# Nanobody mutations at a helical surface of Hsp31

The target is molecular chaperone Hsp31 and glyoxalase 3, from Streptomycetaceae: MPVMPAVNAAKNVLFVLTSHDVLGRTGAPTGFHLGETAVPWHRLRADGHTVDFVSVRGGRPPVVGHDPADPAQRAFMADPDGGGRLSRTLRPEEVEPGAYAGVFFVGGHGTMWDFRGHPVLHAIGRQVYESGGVLAAICHGPAVLVDLTLSDGSHLVDGRELTAFSNASESMRGLADVVPFPLQTALEEAGASFSAARDRSPHVVVSGRLVTGQNPQSSAGLGDRMAELLLAHPERRP

The starting nanobody (VHH) has 113 residues: QVQLQESGGGLVQAGGSLRLSCAASGNPYSLYIVGWYRQAPGKEREFVAAIIYRSITEYADSVKGRFTISRDNAKNTVYLQMNSLKPEDTAVYYCASNSRTYWGQGTQVTVSS

A model of the two together, with the target as the first chain:
Amino acid sequence: MPVMPAVNAAKNVLFVLTSHDVLGRTGAPTGFHLGETAVPWHRLRADGHTVDFVSVRGGRPPVVGHDPADPAQRAFMADPDGGGRLSRTLRPEEVEPGAYAGVFFVGGHGTMWDFRGHPVLHAIGRQVYESGGVLAAICHGPAVLVDLTLSDGSHLVDGRELTAFSNASESMRGLADVVPFPLQTALEEAGASFSAARDRSPHVVVSGRLVTGQNPQSSAGLGDRMAELLLAHPERRP
Amino acid sequence: QVQLQESGGGLVQAGGSLRLSCAASGNPYSLYIVGWYRQAPGKEREFVAAIIYRSITEYADSVKGRFTISRDNAKNTVYLQMNSLKPEDTAVYYCASNSRTYWGQGTQVTVSS
């Protein structure tokens, strides 16, 4: 039984998923990362928050990162409010940003093709962030941040500490020549103060209301930081 | 830095009970996603039970109804209550946290007939 559900107002959080399914010239499949979705989802649900899903094309987005030995992924996929919603994700144009206290851009290589420069995703991120909400991104999800500008025209990430899938990790995967741009470099050129841990090591960076994680191993820490910031965030008024 | 310490193993007769503990030091959130696994001599490590945050539990079919996983947040500890133990439950039991990112060193459980 929840101990104090009436005192802690539930908040609504939007998870943003790539719809891009082909890993460039390799022809191999790509998509959003299941672990990076399931783990923060569980953390937010534990605090009584609700989660809606949007993908770039709506409907069922392509998925990668299956780990059948991970009970967190199994439980997420079995839940009608988690995996059960992945067949009918919202389109970006259907999202009302004012309904969300946070937005989380989930990773997976597909984001490198459909997150950067997307005007509706930028508008969602900008509106949630400028209304006092939490903006989070993990792994390749920070691709959305490269060109994201605030109302005053400045880059959201300019002068901010953050992380993402690093150039080193991309090179170790042999994908530096496959992705459309070097994510770390693009973020640094937008003015970010980038940091990274060793490949496959957890790393989460908080800069005010911006939360970023380096890789799938950072999913739990990112979920924790989001939940902490949401607890401090005043309930949004309609 | 997260370190996990299992305890509570030992020798017990069939039909008996043991309670295993998995305590974490350092990060208080390290036990939010915890699985128990076991490895008998000459066998592969296998899933036993998991607890995900406050409410979601999962059990292997071979232990359903006999084992119960729980968490005490004040002590930053996850428990595995093992009842109606059988010789087949003999193994080294390991806890793992954060979707198997961190592992303990294991605790031996021996069930005699």

Structures and binding outcomes alike come from computed predictions, not measurements. Numbering runs sequentially along each chain and follows no antibody scheme.

The site combines helical target residues around V39–A46, P71–A75 and A220–R225 with a loop carrying D67, A69 and D70. Initially, the binder's CDR2 residues A50, I52 and Y53 cover target P71, H42, R43 and A46. Binder E58 forms a salt bridge with target R74, and binder R100 forms another with target D67. All mutations are in the binder, and each mutant is made from, and compared with, the working design, the best one so far.

## I52L, E58R and R100Y

With I52L and E58R in CDR2 and R100Y in CDR3, predicted affinity decreases sharply. The mutations reshape a side chain lying against target H42 and P71 and remove the charges that pair with R74 and D67. Losing those salt bridges is a plausible cause, but the mutant cannot be placed reliably on the target. The starting design stays.

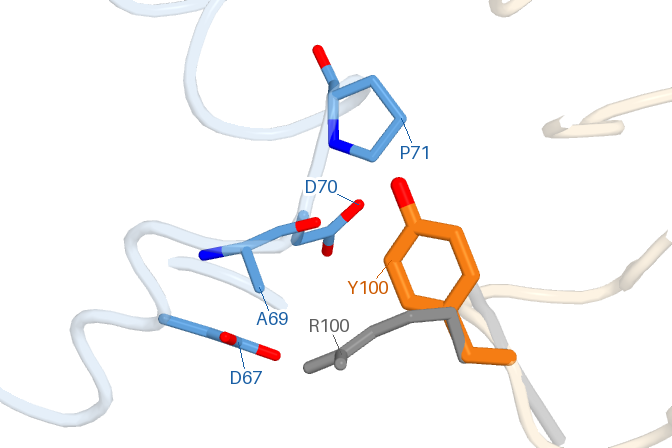
R100Y overlaid on the earlier pose, with the old side chain gray, the new one orange, and target D67, A69, D70 and P71 blue. Only one of the repeated predictions is pictured each time, with dashes for its possible hydrogen bonds; only those that persist from model to model count as bonds in the text.

## I33S and I56T

The mutant with I33S in CDR1 and I56T in CDR2 is predicted to bind better and becomes the working design. S33 gives up the isoleucine's contacts with target V39 and A72, while T56 brings a previously unengaged position just within reach of target H42 and A75.

The binder also shifts. Its Y32 moves from target R43 to V39, its Y29 leaves target D224, and its S30 gains hydrogen bonds to D224. The smaller serine may make room for Y32, although neither mutation is tested alone.

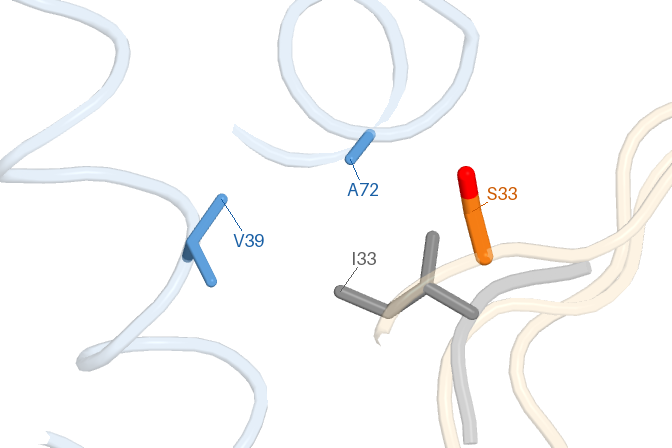
I33S beside target V39 and A72.

## S30G, Y53R and E58D

Combining S30G in CDR1 with Y53R and E58D in CDR2 gives a far poorer predicted binder, which is dropped. Glycine removes the hydroxyl bonded to target D224, and aspartate shortens the reach toward R74. Arginine replaces a ring resting on target H42 and R43, where its positive charge could be repelled. No dependable pose emerges to distinguish these effects.

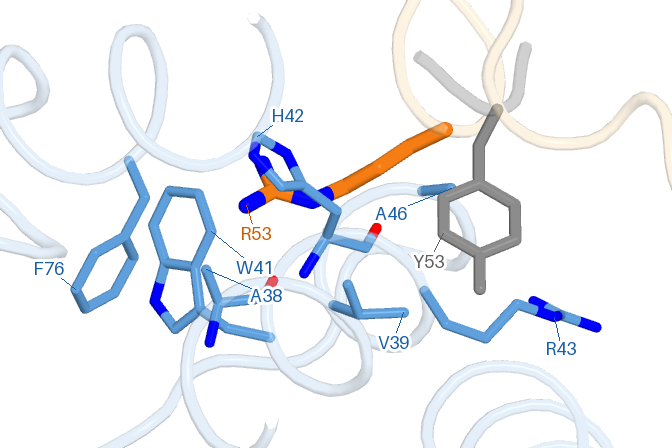
Y53R overlaid on the earlier pose, near target V39, H42, R43 and A46.

## Y29F and R54I

Y29F in CDR1 and R54I in CDR2 together decrease predicted affinity and are not kept. Y29 lies against target V204, G221 and R225, whereas F29 meets P202, and binder S30 loses its backbone hydrogen bond to D224. R54 pairs with target D47 and bonds to the backbone of A46, though it also sits near the like charge of R43. I54 only grazes A46. Either set of lost contacts could contribute.

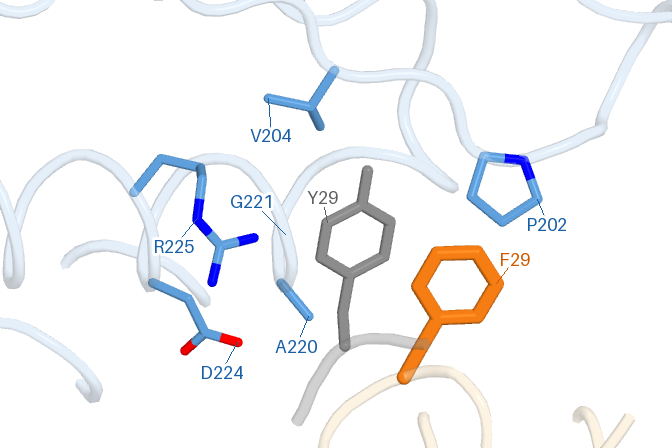
Y29F among target P202, V204, G221, D224 and R225.

## P28T, Y29E and Y53G

A mutant carrying P28T and Y29E in CDR1 and Y53G in CDR2 is predicted to bind much worse and is set aside. P28 has no lasting contact to lose, but both tyrosines lie on the target. Glutamate puts a charge where a ring meets target V204 and G221, and glycine leaves no side chain to cover H42 and R43. The lost aromatic surface is a likely cause, though the mutant's placement is uncertain.

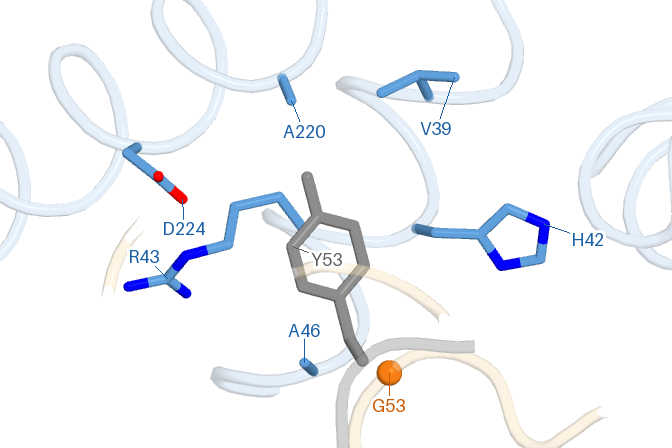
Y53G near target V39, H42, R43 and A46.

## Y32M and E58Y

Predicted affinity decreases steeply with Y32M in CDR1 and E58Y in CDR2, so the working design stands. Flexible methionine replaces the flat ring set among target V39, A72 and A220, while a bulky, neutral tyrosine replaces the salt-bridge partner of target R74. Either could spoil the fit, and there is no reliable model of the complex to show which.

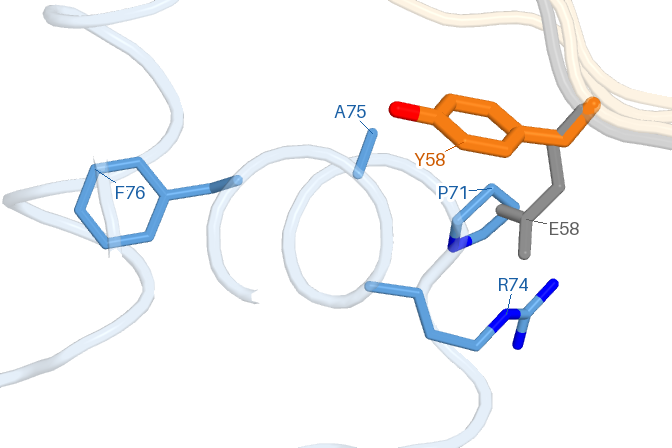
E58Y overlaid on the earlier pose, beside target P71, R74, A75 and F76.

## L31I, R54G and S55V

With L31I in CDR1 and R54G and S55V in CDR2, predicted affinity increases, and all three enter the working design. I31 brushes target A220, where leucine has no lasting contact. G54 gives up the arginine's interactions, but V55 now rests on target A46 and binder Y53 extends to target V39.

Valine's nonpolar contact and the removal of a positive charge near target R43 may both help. The salt bridge to target D47 and the backbone bond from binder S30 disappear here too, so those losses alone are unlikely to explain the decline with Y29F and R54I.

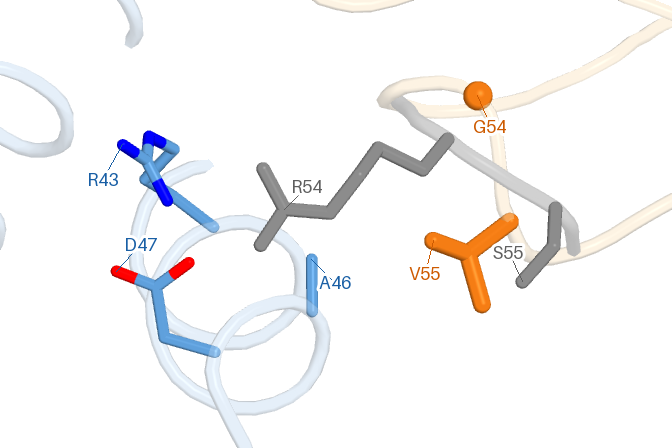
R54G and S55V beside target R43, A46 and D47.

## A50L and T56A

The CDR2 pair A50L and T56A makes a much poorer predicted binder and is discarded. In the working design, A50 sits against target P71 and T56 against target H42. Leucine may be too large for the first space and alanine too short to fill the second, but without a settled pose this remains an inference.

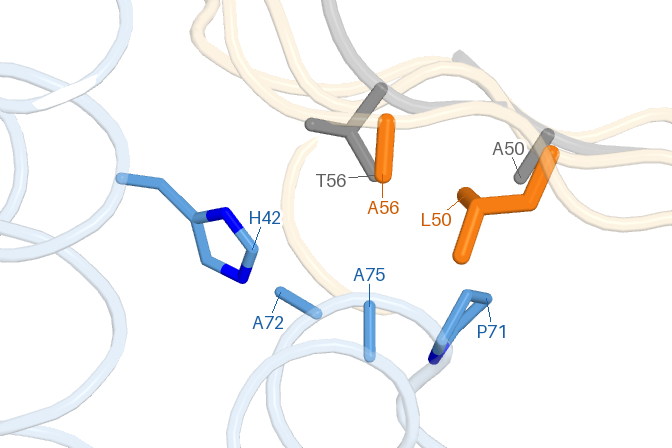
A50L and T56A overlaid on the earlier pose, with target H42, P71, A72 and A75.

## Y53L, E58P and S99G

When Y53L and E58P in CDR2 join S99G in CDR3, predicted affinity decreases greatly, and none is carried forward. Leucine offers less surface than the ring spanning target V39, H42 and R43. E58 now lies along target P71 and A75, and proline there could distort the binder's strand. Glycine removes the side chain at the contact with target D70. The mutant's own contacts cannot be assigned.

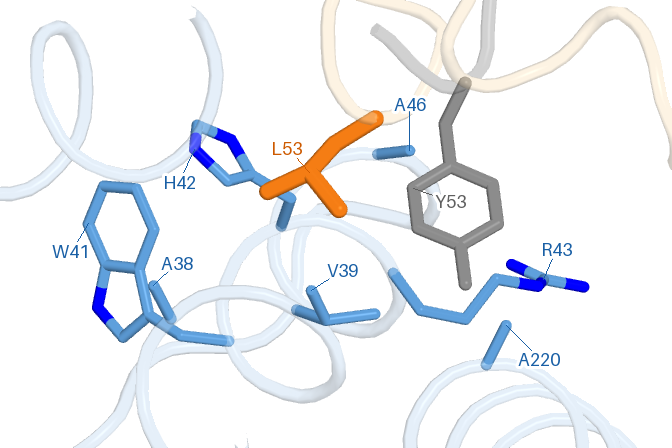
Y53L overlaid on the earlier pose, near target V39, H42, R43 and A46.

## Y53I, S99I and R100F

With Y53I in CDR2 and S99I and R100F in CDR3, the nanobody is predicted to bind far worse, leaving the working design in place. S99 and R100 face the acidic target residues D70 and D67, and their nonpolar replacements offer neither a hydroxyl nor a countercharge. Branched isoleucine is also unlikely to reproduce the broad contact of Y53. No trustworthy pose confirms either explanation.

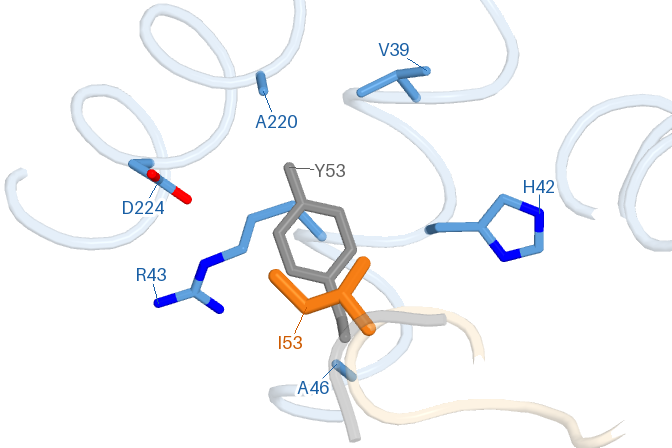
Y53I with target V39, H42, R43, A46, A220 and D224.

## Y29M, I52K and S99A

Y29M, I52K and S99A, one in each CDR, bring a large decrease in predicted affinity and are dropped. By now Y29 only skims the target helix from A220 to R225, whereas I52 is seated against target H42 and A72, and S99 meets target D70. Burying a lysine charge at position 52 could be costly, as could losing the serine hydroxyl, but the complex is too uncertain to tell.

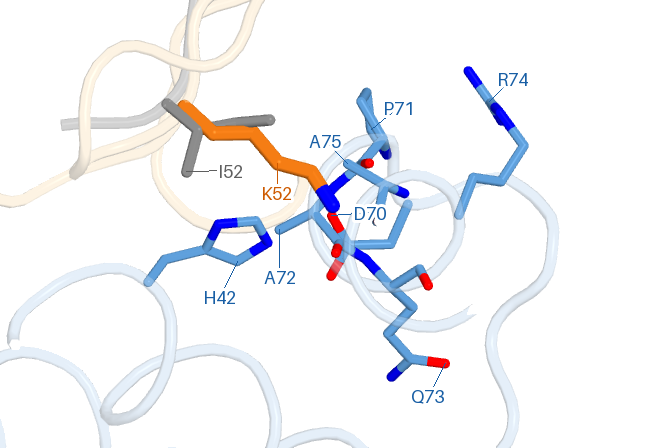
I52K overlaid on the earlier pose, among target H42, P71, A72 and A75.

## Y53L and E58Y

Pairing Y53L with E58Y in CDR2 yields a far poorer predicted binder that is not retained. One ring is taken away from target V39, H42 and R43, and another is added beside P71 and A75, where it may crowd the helix. No clear binding arrangement results. Both mutations also appear in earlier poor mutants, always with other changes, so neither can be blamed alone.

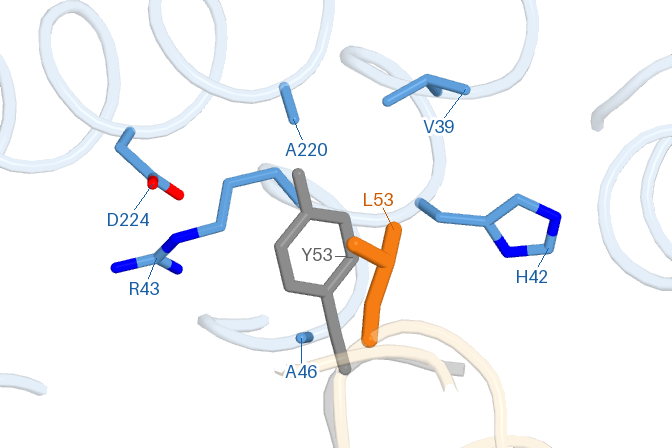
Y53L beside target V39, H42, R43 and A46.

## I31L, A50H and E58D

The reversion I31L in CDR1, with A50H and E58D in CDR2, is predicted to bind much worse and is set aside. L31 loses the light touch on target A220. H50 still meets target P71, but the shorter D58 no longer holds P71 or A75, and binder framework residue F47 also loses P71. The larger histidine may wedge its neighbours away from the proline, compounding the aspartate's shorter reach.

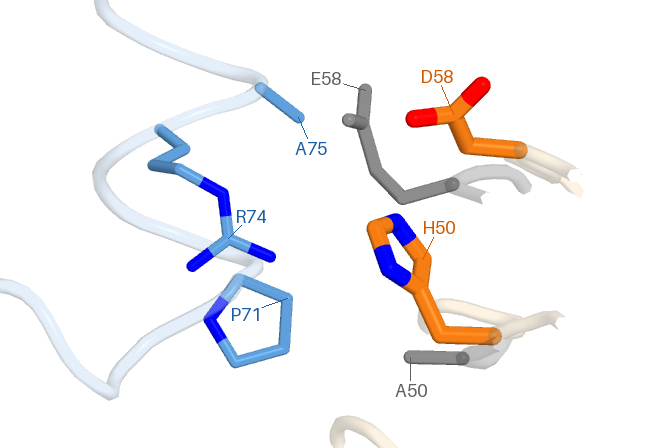
E58D and A50H beside target P71, R74 and A75.

## Y53R and R100L

Y53R in CDR2 and R100L in CDR3 together decrease predicted affinity sharply, and the working design is unchanged. A positive charge is added at the position facing target R43 and removed from the one paired with target D67. Both changes appear to run against the site's charge pattern, although the mutant has no reliable placement.

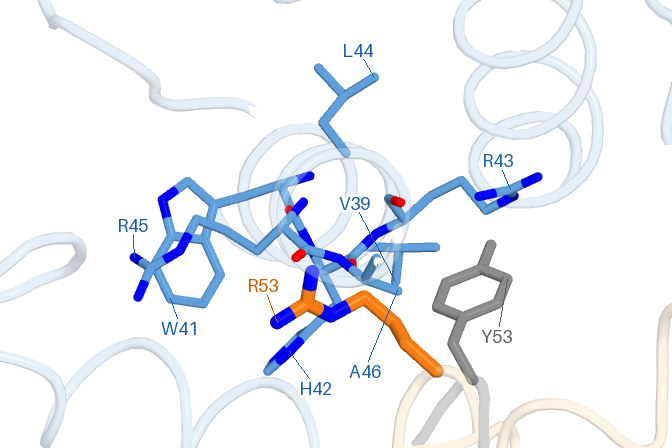
Y53R overlaid on the earlier pose, along target V39, H42, R43 and A46.

## Y32R and E58D

The mutant with Y32R in CDR1 and E58D in CDR2 is a much poorer predicted binder and is not kept. Y32 nestles among target V39, D70, A72 and A220 and hydrogen-bonds to D70. R32 loses all of this and lies near the like charge of target R43.

The binder shifts, so that D58 pairs with target R74, binder Y37 bonds to the backbone of target A69, and I52 trades target A72 for P71. Binder Y53 and S99 lose target V39 and D70, respectively. The new polar contacts apparently cannot make up for the lost central packing.

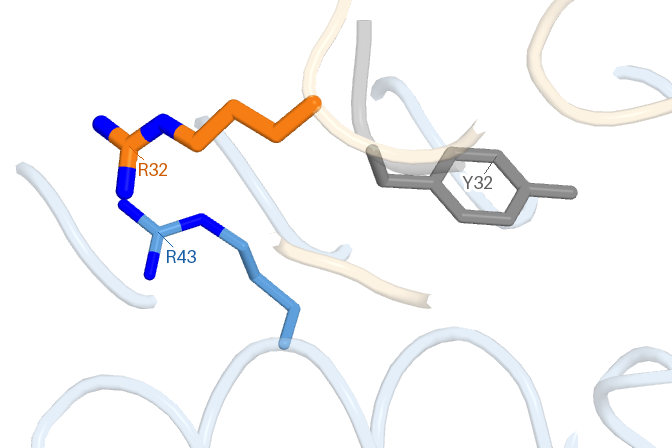
Y32R near target R43, with the earlier binder overlaid on the new pose.

## The final design

The best design carries I33S and I56T together with L31I, R54G and S55V: QVQLQESGGGLVQAGGSLRLSCAASGNPYSIYSVGWYRQAPGKEREFVAAIIYGVTTEYADSVKGRFTISRDNAKNTVYLQMNSLKPEDTAVYYCASNSRTYWGQGTQVTVSS

It is predicted to bind far better than the starting nanobody, and its interface is modelled with moderate confidence.

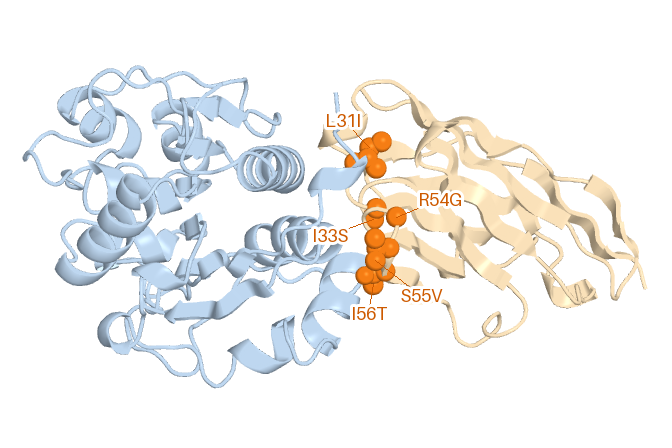
The final complex, with the target pale blue, the binder pale orange, and side chains that differ from the start as orange spheres.

## What this target wants from a binder

The predictions favor two tyrosines at the centre of the interface: binder Y32 among target V39, D70, A72 and A220, and binder Y53 across target V39, H42 and R43. Around them, they favor close, mostly nonpolar packing. Binder F47 and a small A50 meet target P71, I52 meets target H42 and A72, V55 meets target A46, and T56 adds to the cover on H42. Small residues at binder positions 33 and 54 accompany the gains without making steady contacts themselves.

At the edges, the predictions favor binder S99 and a positive R100 opposite target D70 and D67. They also favor glutamate at binder position 58, which ends up lying along target P71 and A75 without its original salt bridge.

Changes to avoid include positive charge near target R43, a charge at binder position 52, bulk at 50, and nonpolar residues facing the acidic loop. Every mutant that replaces binder Y32, Y53, E58 or R100 is predicted to bind far worse. Because no mutation is tested alone, each of these preferences is inferred from combinations.